# Side-chain swaps in a minibinder against a MipA/OmpV family protein

The target is a MipA/OmpV family protein from Enterobacterales.

Target sequence: MITRILSASLLLIAVTTQAKDLALGLDNEWQISPYRATRVDYFPFPLLTWTGDTFYIDGDEAGILAWKDEYNELKIKGLWFDRSYDRGDGNGWAMQQLNNRRTTMMAGVSYQRITPLGALFGQVAADTLGVSNGIMATLSWQALLPIEQLAVIPAFGLDWESARQNRYYYGVSDAESERSSLPAYNPTASLTPWIQMAFDYTFSPRWDGYASARVNFLDQTVTSSPMVDKSQSYVVDVGVNYHF

Starting binder sequence: MKNFEDMSLEELKEKFFKYIKSSDIDFDFDDDELEELFYAMLRVKRNIKIGSGRGGNIDLKAPIMILEKKLKEKGIDVTAEEFIEIFEEFLESL

Backbone model:
């Protein structure tokens, strides 16, 4: 909720500047997280997309276009990392004894290369707020298959997360173990392959709508956590954008 | 700012076809090729984001590869960047 309000404030500022590459969107996101908790989380949020010569805003990330041409995009960015666990949502008394796990802001670099077979993407980012003190990296592939107004957008990739990242989100400390009777747990770094399918439909010169679904195949170090009762997690998004 | 706000996609597409066919550059495109280019140019000009960014952005630059291939096949001495500028001029002419 609070992070969505901040995004709305940035939206108002951008609209008054009348930038050429400006878009205003509303995204509706449903998640099935790996936690032993409420089954489906819903996150509606406004999105602002703006691209200047040097700076950009792209929904939940913003930063610097260090190198951009028709095939290459090198970004230095800040991005919102919205993984969380609210103990009030935990299944059963034991899960409700654990500390909350909070979202954070990460900073990093990414590179994208357009090839005839699609876009190759790599990113490395680290926590900046002292929440997890973790690092994550992504390597992915994405293609766009146009059919007139419809674009079909398959993707797959691999996420790496450091041991510190996983300890914060999926570890159980000695204090938490004593309080909850769950076993203490100290995960290692993880590798999480994922697949995604998205669809984008242009229904007017200024409006598009989209839907996407992503499945993450969780690493054993994550699924072995006492906090986790799933081997897969899911994200579904449905939204619209208006282009100024 | 822009006069095409009330236009349907079909209206904008037909105006694009007319604009290209009346240009000083002899673009030898049939209607199917022009339609493909039209949607490619709309996608190139838009920075569409799907979702909160967790699954990455929609990369709309793949249509640049389609544009370059078609220009090369026709022997047209216009780069993809130059054609994008032509499309921007078209939009401003409305």
């Amino acid at each position: 909720m609070i992070t969505r309000i901040l995004s709305a404030s940035l939206l108002l500022i951008a609209v008054t500047t009348q930038a050429k590459d400006l878009a205003l969107g509303l995204d509706n996101e449903w998640q099935i997280s790996p936690y032993r908790a409420t089954r489906v989380d819903y996150f509606p949020f406004p999105l602002l997309t703006w691209t200047g010569d040097t700076f950009y805003i792209d929904g939940d990330e913003a930063g610097i276009l260090a190198w951009k041409d028709e095939y290459n995009e090198l970004k230095i960015k800040g991005l919102w990392f919205d993984r969380s666990y609210d103990r009030g949502d935990g299944n059963g008394w034991a899960m409700q004894q654990l500390n909350n796990r909070r979202t954070t802001m990460m900073a990093g670099v990414s590179y994208q290369r357009i090839t005839p077979l699609g876009a190759l993407f790599g990113q490395v980012a680290a926590d900046t707020l002292g929440v997890s003190n973790g690092i994550m990296a992504t390597l992915s592939w994405q293609a766009l298959l146009p059919i007139e107004q419809l674009a079909v957008i398959p993707a797959f990739g691999l996420d790496w997360e450091s041991a510190r990242q996983n300890r914060y989100y999926y570890g159980v400390s000695d204090a938490e173990s004593e309080r909850s009777s769950l076993p203490a747990y100290n995960p290692t770094a993880s590798l999480t392959p994922w697949i995604q399918m998205a669809f984008d439909y242009t229904f007017s010169p200024r409006w598009d709508g989209y839907a996407s679904a992503r499945v993450n195949f969780l690493d054993q170090t994550v699924t072995s956590s006492p906090m986790v009762d799933k081997s897969q997690s899911y994200v579904v998004d449905v939204g619209v954008n208006y282009h100024f | 700012m822009k006069n095409f706000e009330d236009m349907s996609l079909e209206e904008l597409k037909e105006k694009f076809f007319k604009y290209i066919k009346s240009s000083d550059i002899d673009f030898d495109f049939d209607d199917d090729e022009l339609e493909e280019l039209f949607y490619a140019m709309l996608r190139v000009k838009r920075n569409i984001k799907i979702g909160s960014g967790r699954g990455g952005n929609i990369d709309l630059k793949a249509p640049i590869m389609i544009l370059e291939k078609k220009l090369k096949e026709k022997g047209i001495d216009v780069t993809a960047e130059e054609f994008i500028e032509i499309f921007e001029e078209f939009l401003e002419s409305l």

Nothing here comes from a binding experiment; every structure and outcome is a computed prediction.

## Tyr39→Lys/Arg54→Ser

Binder Tyr39 rests on target Glu148 and Gln149, while binder Arg54 forms salt bridges with target Glu29 and Asp82. Is binding impaired by Tyr39→Lys/Arg54→Ser?

Yes, severely, in the prediction. The variant finds no reliable placement on the target. Losing aromatic packing or charge pairing could be responsible, but the swaps cannot be separated.

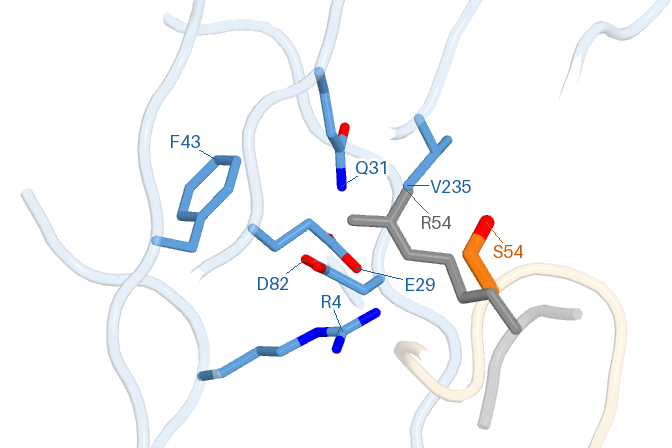
Arg54→Ser near target Glu29 and Asp82, with the old side chain gray, the new one orange and target residues blue. Here and below, any dashes link polar atoms that lie close in one sampled model; the text counts only contacts that most of the models share.

## Lys61→Gln

Binder Lys61 pairs with target Glu73, touches Ile114 and sits near the like-charged Lys68. Should Lys61→Gln go into affinity maturation?

It is optional, since predicted binding seems unaffected. Glutamine keeps the contact with target Ile114. In this setting, giving up both an attraction and a repulsion may roughly cancel. The starting design stays.

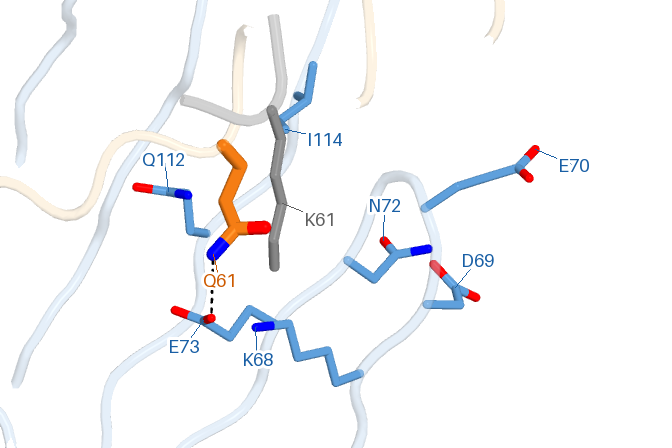
Lys61→Gln beside target Lys68, Glu73 and Ile114.

## Glu5→Lys/Pro63→Leu

Binder Glu5 lies against target Arg206 and hydrogen-bonds to Tyr242; binder Pro63 has no lasting contact. Is Glu5→Lys/Pro63→Leu beneficial, detrimental or neutral?

Beneficial, by prediction, and both swaps carry forward. Lys5 lies along target Pro205, Arg206, His243 and Phe244, hydrogen-bonding to the Phe244 backbone. Binder Asp6 gains a salt bridge to target Arg206. Leu63 reaches target Leu144 and Pro146, and leucine generally suits a helix better than proline. Either swap could supply the gain.

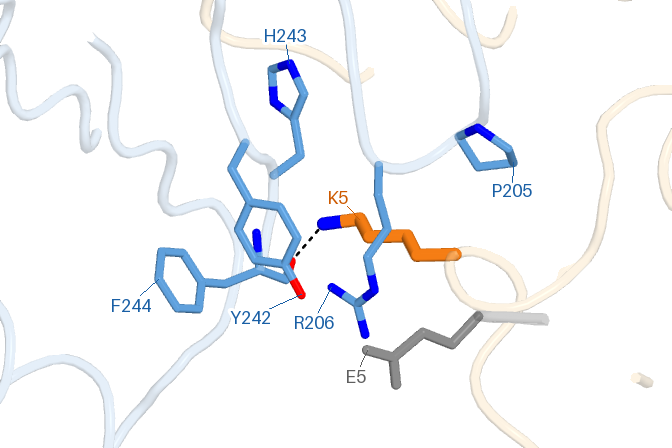
Glu5→Lys beside target Pro205, Arg206 and Phe244.

## Phe4→Trp/Glu35→Thr/Arg54→Lys/Met65→Tyr

Binder Phe4 touches target Pro205, and binder Glu35 faces the like-charged target Glu148. Binder Arg54 pairs with target Asp82, and binder Met65 contacts target Tyr71 and Pro116. How should this variant rank against the best design so far?

Above it in predicted binding, so all four swaps are kept. The pose shifts. Trp4 stays on target Pro205, Thr35 packs against Glu148, Lys54 pairs with Glu29 and Asp82, and Tyr65 adds Ile114 and Thr115. Less repulsion and broader packing are plausible reasons, though no swap earns the credit alone.

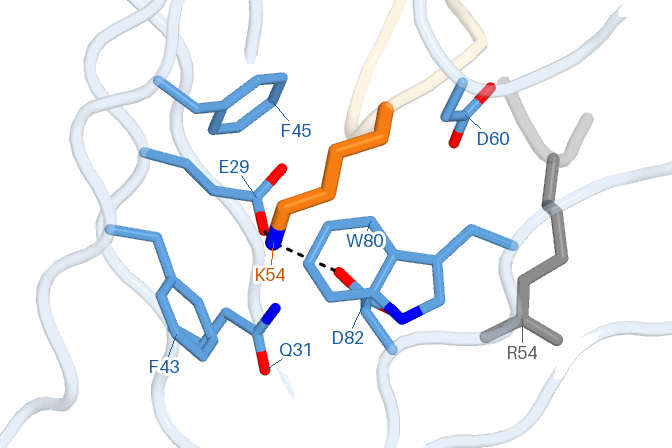
Arg54→Lys near target Glu29 and Asp82, with the old binder laid onto the new pose.

## Leu42→Tyr/Arg43→Asn/Arg46→Ala/Asp59→Ser

Binder Leu42 grazes target Thr202, and binder Arg43 hydrogen-bonds to the backbone of target Glu148, Gln149 and Leu150. Binder Arg46 engages target Thr202, Asp208 and His243, while binder Asp59 sits near target Glu73. Where does this variant stand relative to the best design so far?

Far behind in modelled binding. Tyr42 gains packing and backbone hydrogen bonds around target Pro205, but the other new residues make no stable contact. Losing both arginines, with their reach and hydrogen-bond donors, probably outweighs that gain.

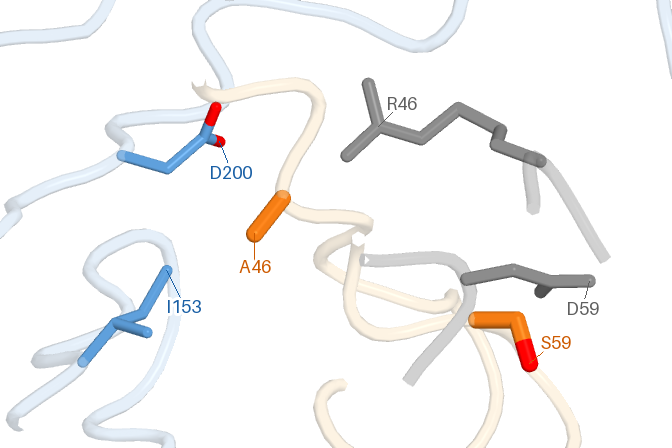
Arg46→Ala/Asp59→Ser with target Ile153 and Asp200, the old binder laid onto the new pose.

## Glu81→Gln

Binder Glu81, on the fourth helix, touches target Glu70 despite their matching charges. Is binding impaired by Glu81→Gln?

No, it is predicted to be preserved. Gln81 has no regular target partner, so relief from repulsion may be offset by lost contact. The swap is not adopted.

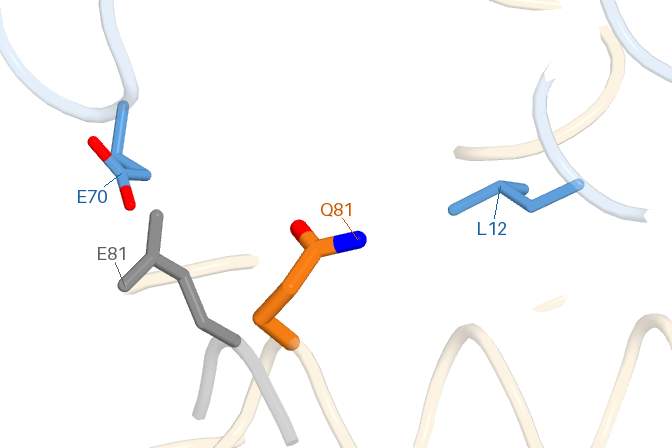
Glu81→Gln near target Glu70.

## Arg43→Glu/Glu68→Val

Binder Arg43 holds the target backbone from Glu148 to Leu150, and binder Glu68 hydrogen-bonds to target Tyr71. Should Arg43→Glu/Glu68→Val go forward?

No, it seems to undermine predicted binding. Glu43 hydrogen-bonds to target Thr202 but brings negative charge close to Asp200, and a carboxylate cannot donate to backbone carbonyls as arginine can. Val68 loses target Tyr71, and binder Ile64 and Tyr65 shed some packing. Both sites may contribute.

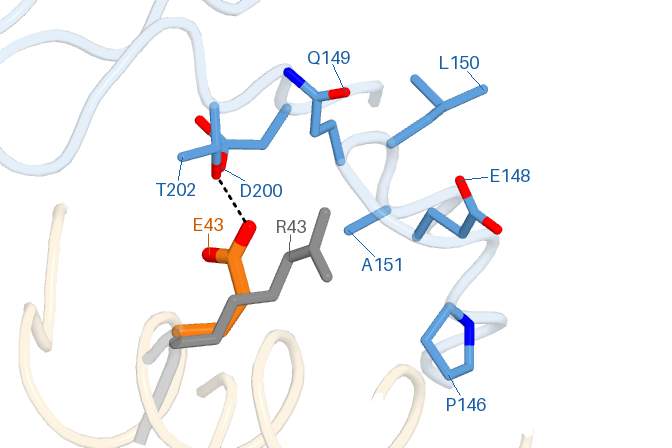
Arg43→Glu among target Glu148, Gln149, Leu150, Asp200 and Thr202.

## Lys45→Gln/Ile58→His

Binder Lys45 only brushes target Asp21, and binder Ile58 leans on target Gln142. Which label fits Lys45→Gln/Ile58→His: beneficial, detrimental or neutral?

Neutral, as computed, and neither swap is kept. Each new residue retains its predecessor's contact. The polar target Gln142 apparently accepts histidine about as readily as isoleucine.

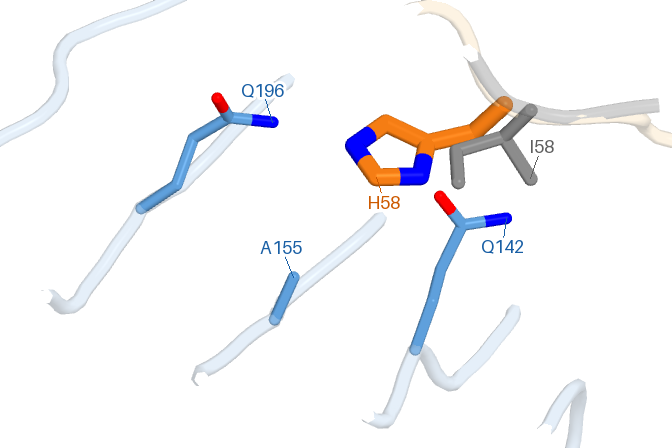
Ile58→His beside target Gln142.

## Lys5→Val/Arg43→Ser/Gly55→His/Leu60→Thr

Binder Lys5 contacts target Pro205, Arg206 and Phe244, and binder Arg43 bonds to the backbone around target Gln149. Binder Gly55 has no consistent partner, while binder Leu60 touches target Leu144. How does this variant rank against the best design so far?

Below it in predicted binding. Val5 keeps only target Arg206, and Ser43 loses the backbone bonds. His55 finds target Arg214 and Val235, and Thr60 stays on Leu144. The shortened side chains at 5 and 43 are the likeliest causes.

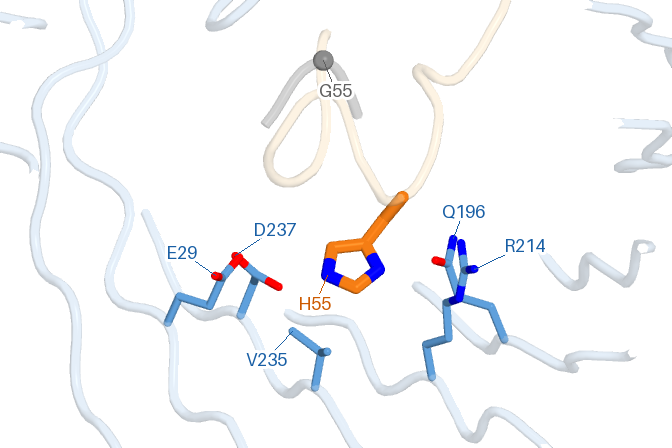
Gly55→His near target Arg214 and Val235, with the old binder laid onto the new pose.

## Asp59→Gln

Binder Asp59, on the third helix, lies near the negative charge of target Glu73. Where does Asp59→Gln stand relative to the best design so far?

Level with it in modelled binding, and it is not retained. Gln59 merely skims target Asp58, Gln112 and Gln142. The repulsion it removes probably costs little.

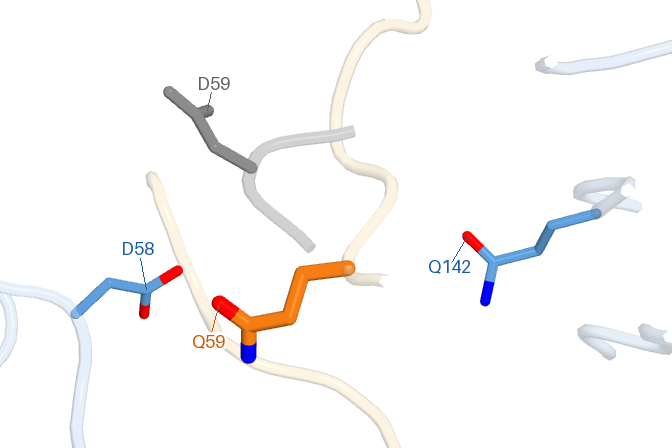
Asp59→Gln near target Asp58 and Gln142, with the old binder laid onto the new pose.

## Leu9→Val/Leu42→Phe/Lys45→Met/Ile50→Val

Binder Leu9 nestles against target Gln149 and the stretch from Thr202 to Pro205. Binder Leu42 and Lys45 lightly touch target Thr202 and Asp21, respectively, and binder Ile50 meets target Ile153 and Asp200. Do these swaps impair binding?

Yes, the prediction is for weaker binding. Val9 reaches only target Ser204, Phe42 settles on Thr202 and Pro205, Met45 loses contact, and Val50 moves to Tyr210. Valine may be too short to fill the space at 9, although that swap is not isolated.

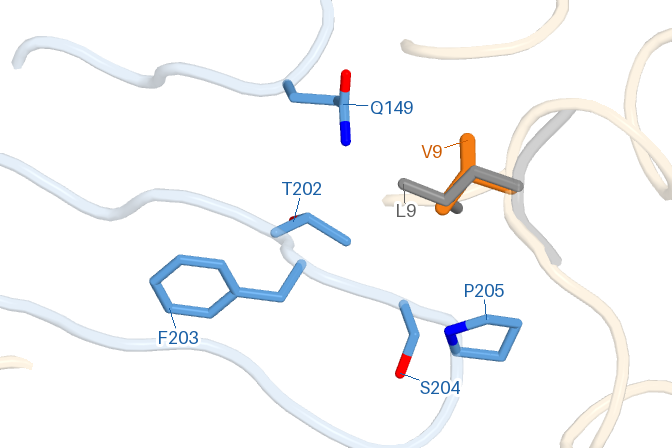
Leu9→Val beside target Gln149 and Thr202 through Pro205.

## Lys54→Arg/Ile66→Lys

Binder Lys54 pairs with target Glu29 and Asp82, and binder Ile66 rests on target Pro146. Should Lys54→Arg/Ile66→Lys go into affinity maturation?

It is optional, with predicted binding about unchanged, and the pair is left out. Arg54 lacks the salt bridges and approaches the like-charged target Arg83, while Lys66 scarcely reaches Pro146. These contacts look poorer and do not explain the outcome.

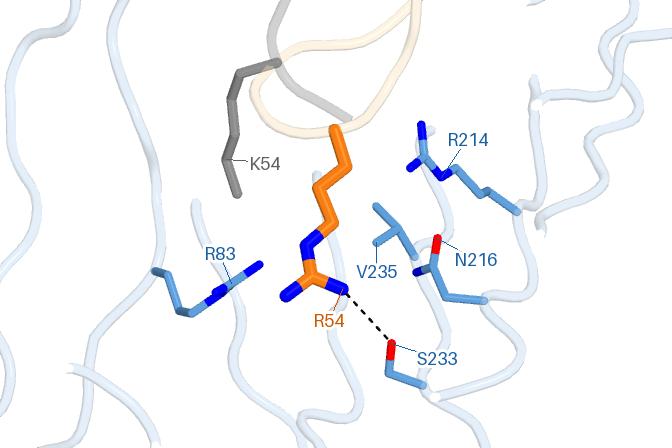
Lys54→Arg near target Arg83 and Arg214, with the old binder laid onto the new pose.

## Glu81→Asn

Binder Glu81 still sits against the acidic target Glu70. Is Glu81→Asn beneficial, detrimental or neutral?

Neutral in the prediction, so glutamate stays. The shorter, uncharged Asn81 just grazes target Glu70. As with glutamine, removing this charge seems to matter little.

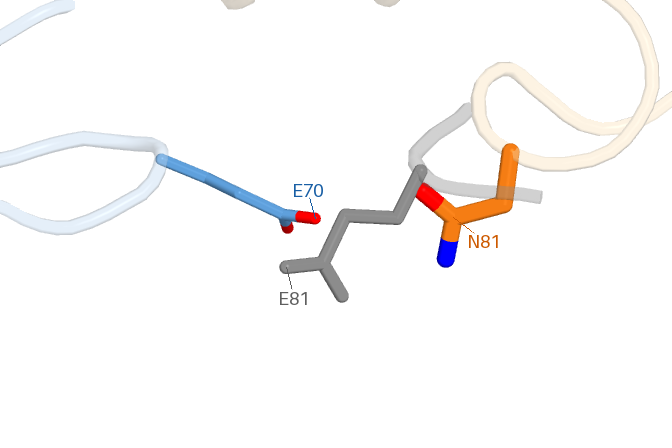
Glu81→Asn near target Glu70.

## Asp59→Glu/Leu63→Val

Binder Asp59 neighbours target Glu73, and binder Leu63 packs against target Leu144 and Pro146. How should Asp59→Glu/Leu63→Val rank against the best design so far?

Level in computed binding, and neither swap carries forward. Glu59 keeps the repulsion, while Val63 has only a faint contact with target Leu144. Leucine's full reach at 63 therefore looks dispensable.

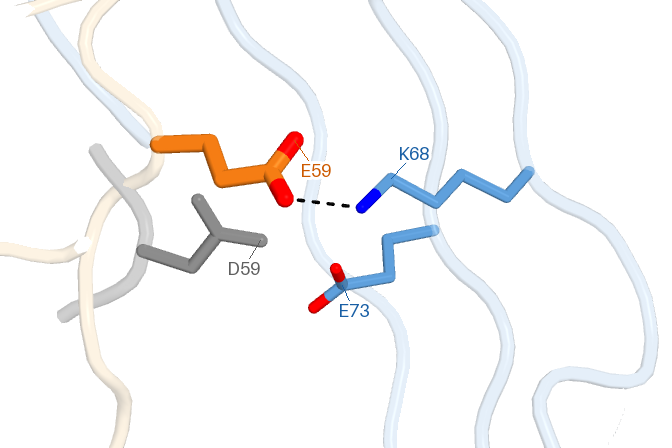
Asp59→Glu near target Lys68 and Glu73.

## Asp6→Phe/Ser8→Gly/Arg46→Asn/Ile48→Phe

Binder Asp6 pairs with target Arg206, while binder Ser8 has no persistent contact. Binder Arg46 engages target Thr202, Asp208 and His243, and binder Ile48 touches the last two. Where does this variant stand relative to the best design so far?

Behind it in predicted binding. Phe6 lies against target Arg206, and Gly8 remains without a partner. Asn46 contacts target His243 and the Pro205 backbone but loses Thr202 and Asp208, while Phe48 meets Asp200. The lost charge pairs may account for the decline.

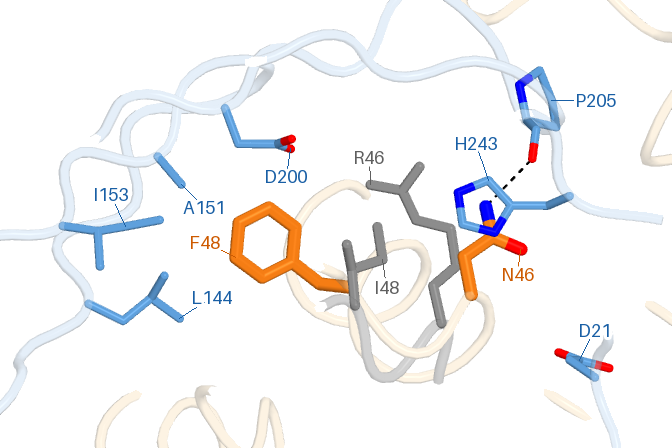
Arg46→Asn/Ile48→Phe near target Asp200, Pro205 and His243.

## Lys61→Gln in the updated binder

Binder Lys61 now sits near target Lys68 without its original salt bridge to Glu73. Is binding impaired by Lys61→Gln here?

Not at all; it is predicted to be enhanced, and the swap is kept. The pose shifts, and Gln61 packs against target Ile114 and Gly118 while hydrogen-bonding to the backbones of Pro116 and Leu144. Binder Ala62 gains target Pro146, though binder Lys54 loses target Asp82.

This swap was predicted to be neutral in the starting design. The likely difference is that it now sacrifices no salt bridge of its own, and its amide finds backbone partners.

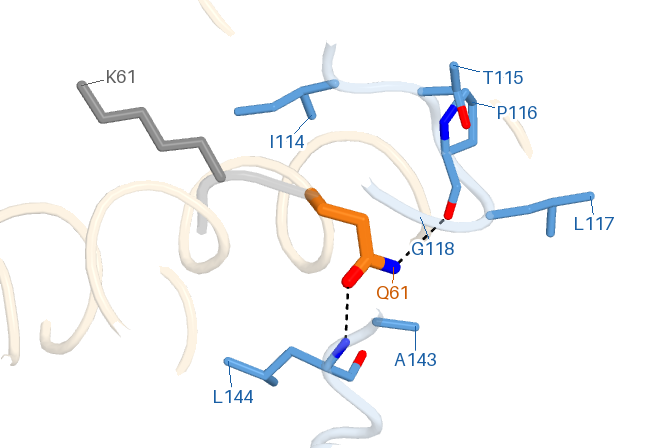
Lys61→Gln among target Ile114, Pro116, Gly118 and Leu144.

## Ile48→Asp

Binder Ile48, in a loop, lies against target Asp200. Should Ile48→Asp go forward?

No, it appears to weaken predicted binding. Asp48 faces the negative charges of target Asp200 and Asp208. The pose shifts, and binder Arg43 and Arg46 lose some contacts. Repulsion probably disturbs this whole neighbourhood.

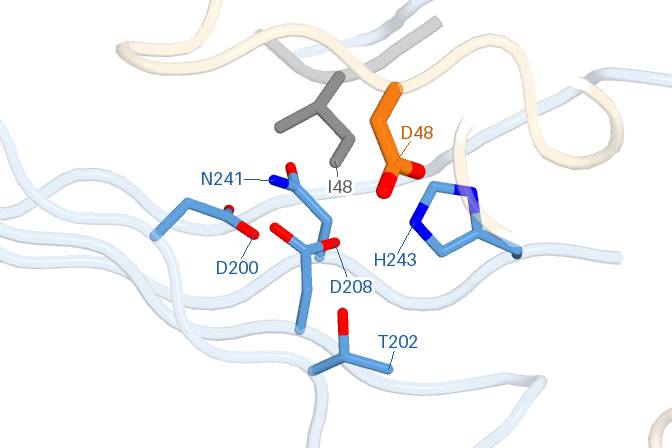
Ile48→Asp near target Asp200 and Asp208.

## Glu81→Gln in the updated binder

Binder Glu81 remains against target Glu70 in the pose adopted with Gln61. Is Glu81→Gln beneficial, detrimental or neutral here?

Neutral again, by prediction, and it is not kept. Gln81 only brushes target Glu70, which suggests that this position is peripheral.

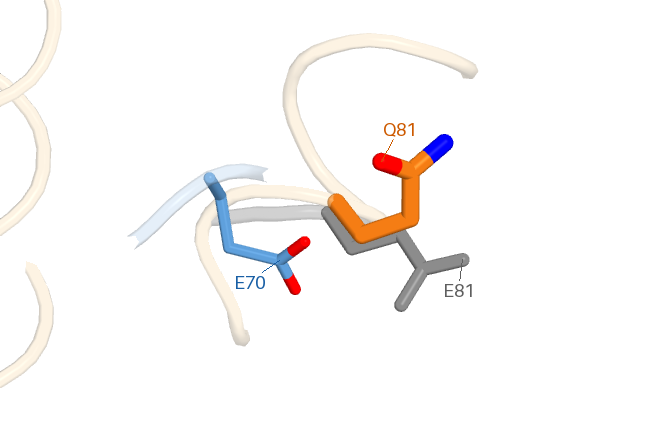
Glu81→Gln beside target Glu70.

## What this target wants from a binder

The best design overall carries Phe4→Trp/Glu5→Lys/Glu35→Thr/Arg54→Lys/Lys61→Gln/Pro63→Leu/Met65→Tyr. It is predicted to bind far better than the start, with a confidently modelled interface.

Final binder sequence: MKNWKDMSLEELKEKFFKYIKSSDIDFDFDDDELTELFYAMLRVKRNIKIGSGKGGNIDLQALIYILEKKLKEKGIDVTAEEFIEIFEEFLESL

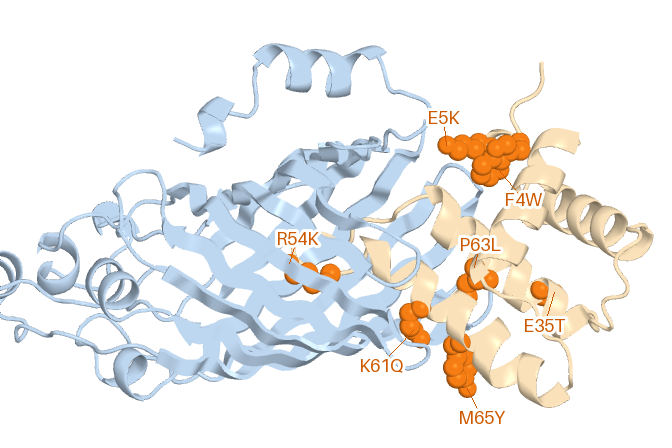
The final complex, with the target pale blue, the binder pale orange and side chains that differ from the start as orange spheres.

The predictions favor a close fit around target Thr202 to Arg206, made by binder Trp4, a long Lys5, an acidic Asp6 and a nonpolar Leu9. They favor long hydrogen-bond donors on the second helix: binder Arg43 for the target backbone at Glu148 to Leu150, and binder Arg46 for target Thr202. Every variant replacing either arginine is predicted to bind worse, though always alongside other swaps. Nearby, binder Tyr39 and an uncharged Thr35 cover target Glu148.

On the third helix, the predictions favor a neutral amide at binder 61 that can reach the target backbone, with Ile64 and Tyr65 packing on target Pro116 and Glu68 bonding to target Tyr71. Gln61 is the only gain traced to a single swap, and it depends on context. Binder positions 45, 58, 59, 66 and 81 look more tolerant.

The predictions argue most directly against an acid at binder 48, beside target Asp200 and Asp208. With less certainty, they also disfavor an acid at 43, shorter side chains at 5, 9, 43 and 46, and giving up the aromatic ring at 39 together with the positive charge at 54.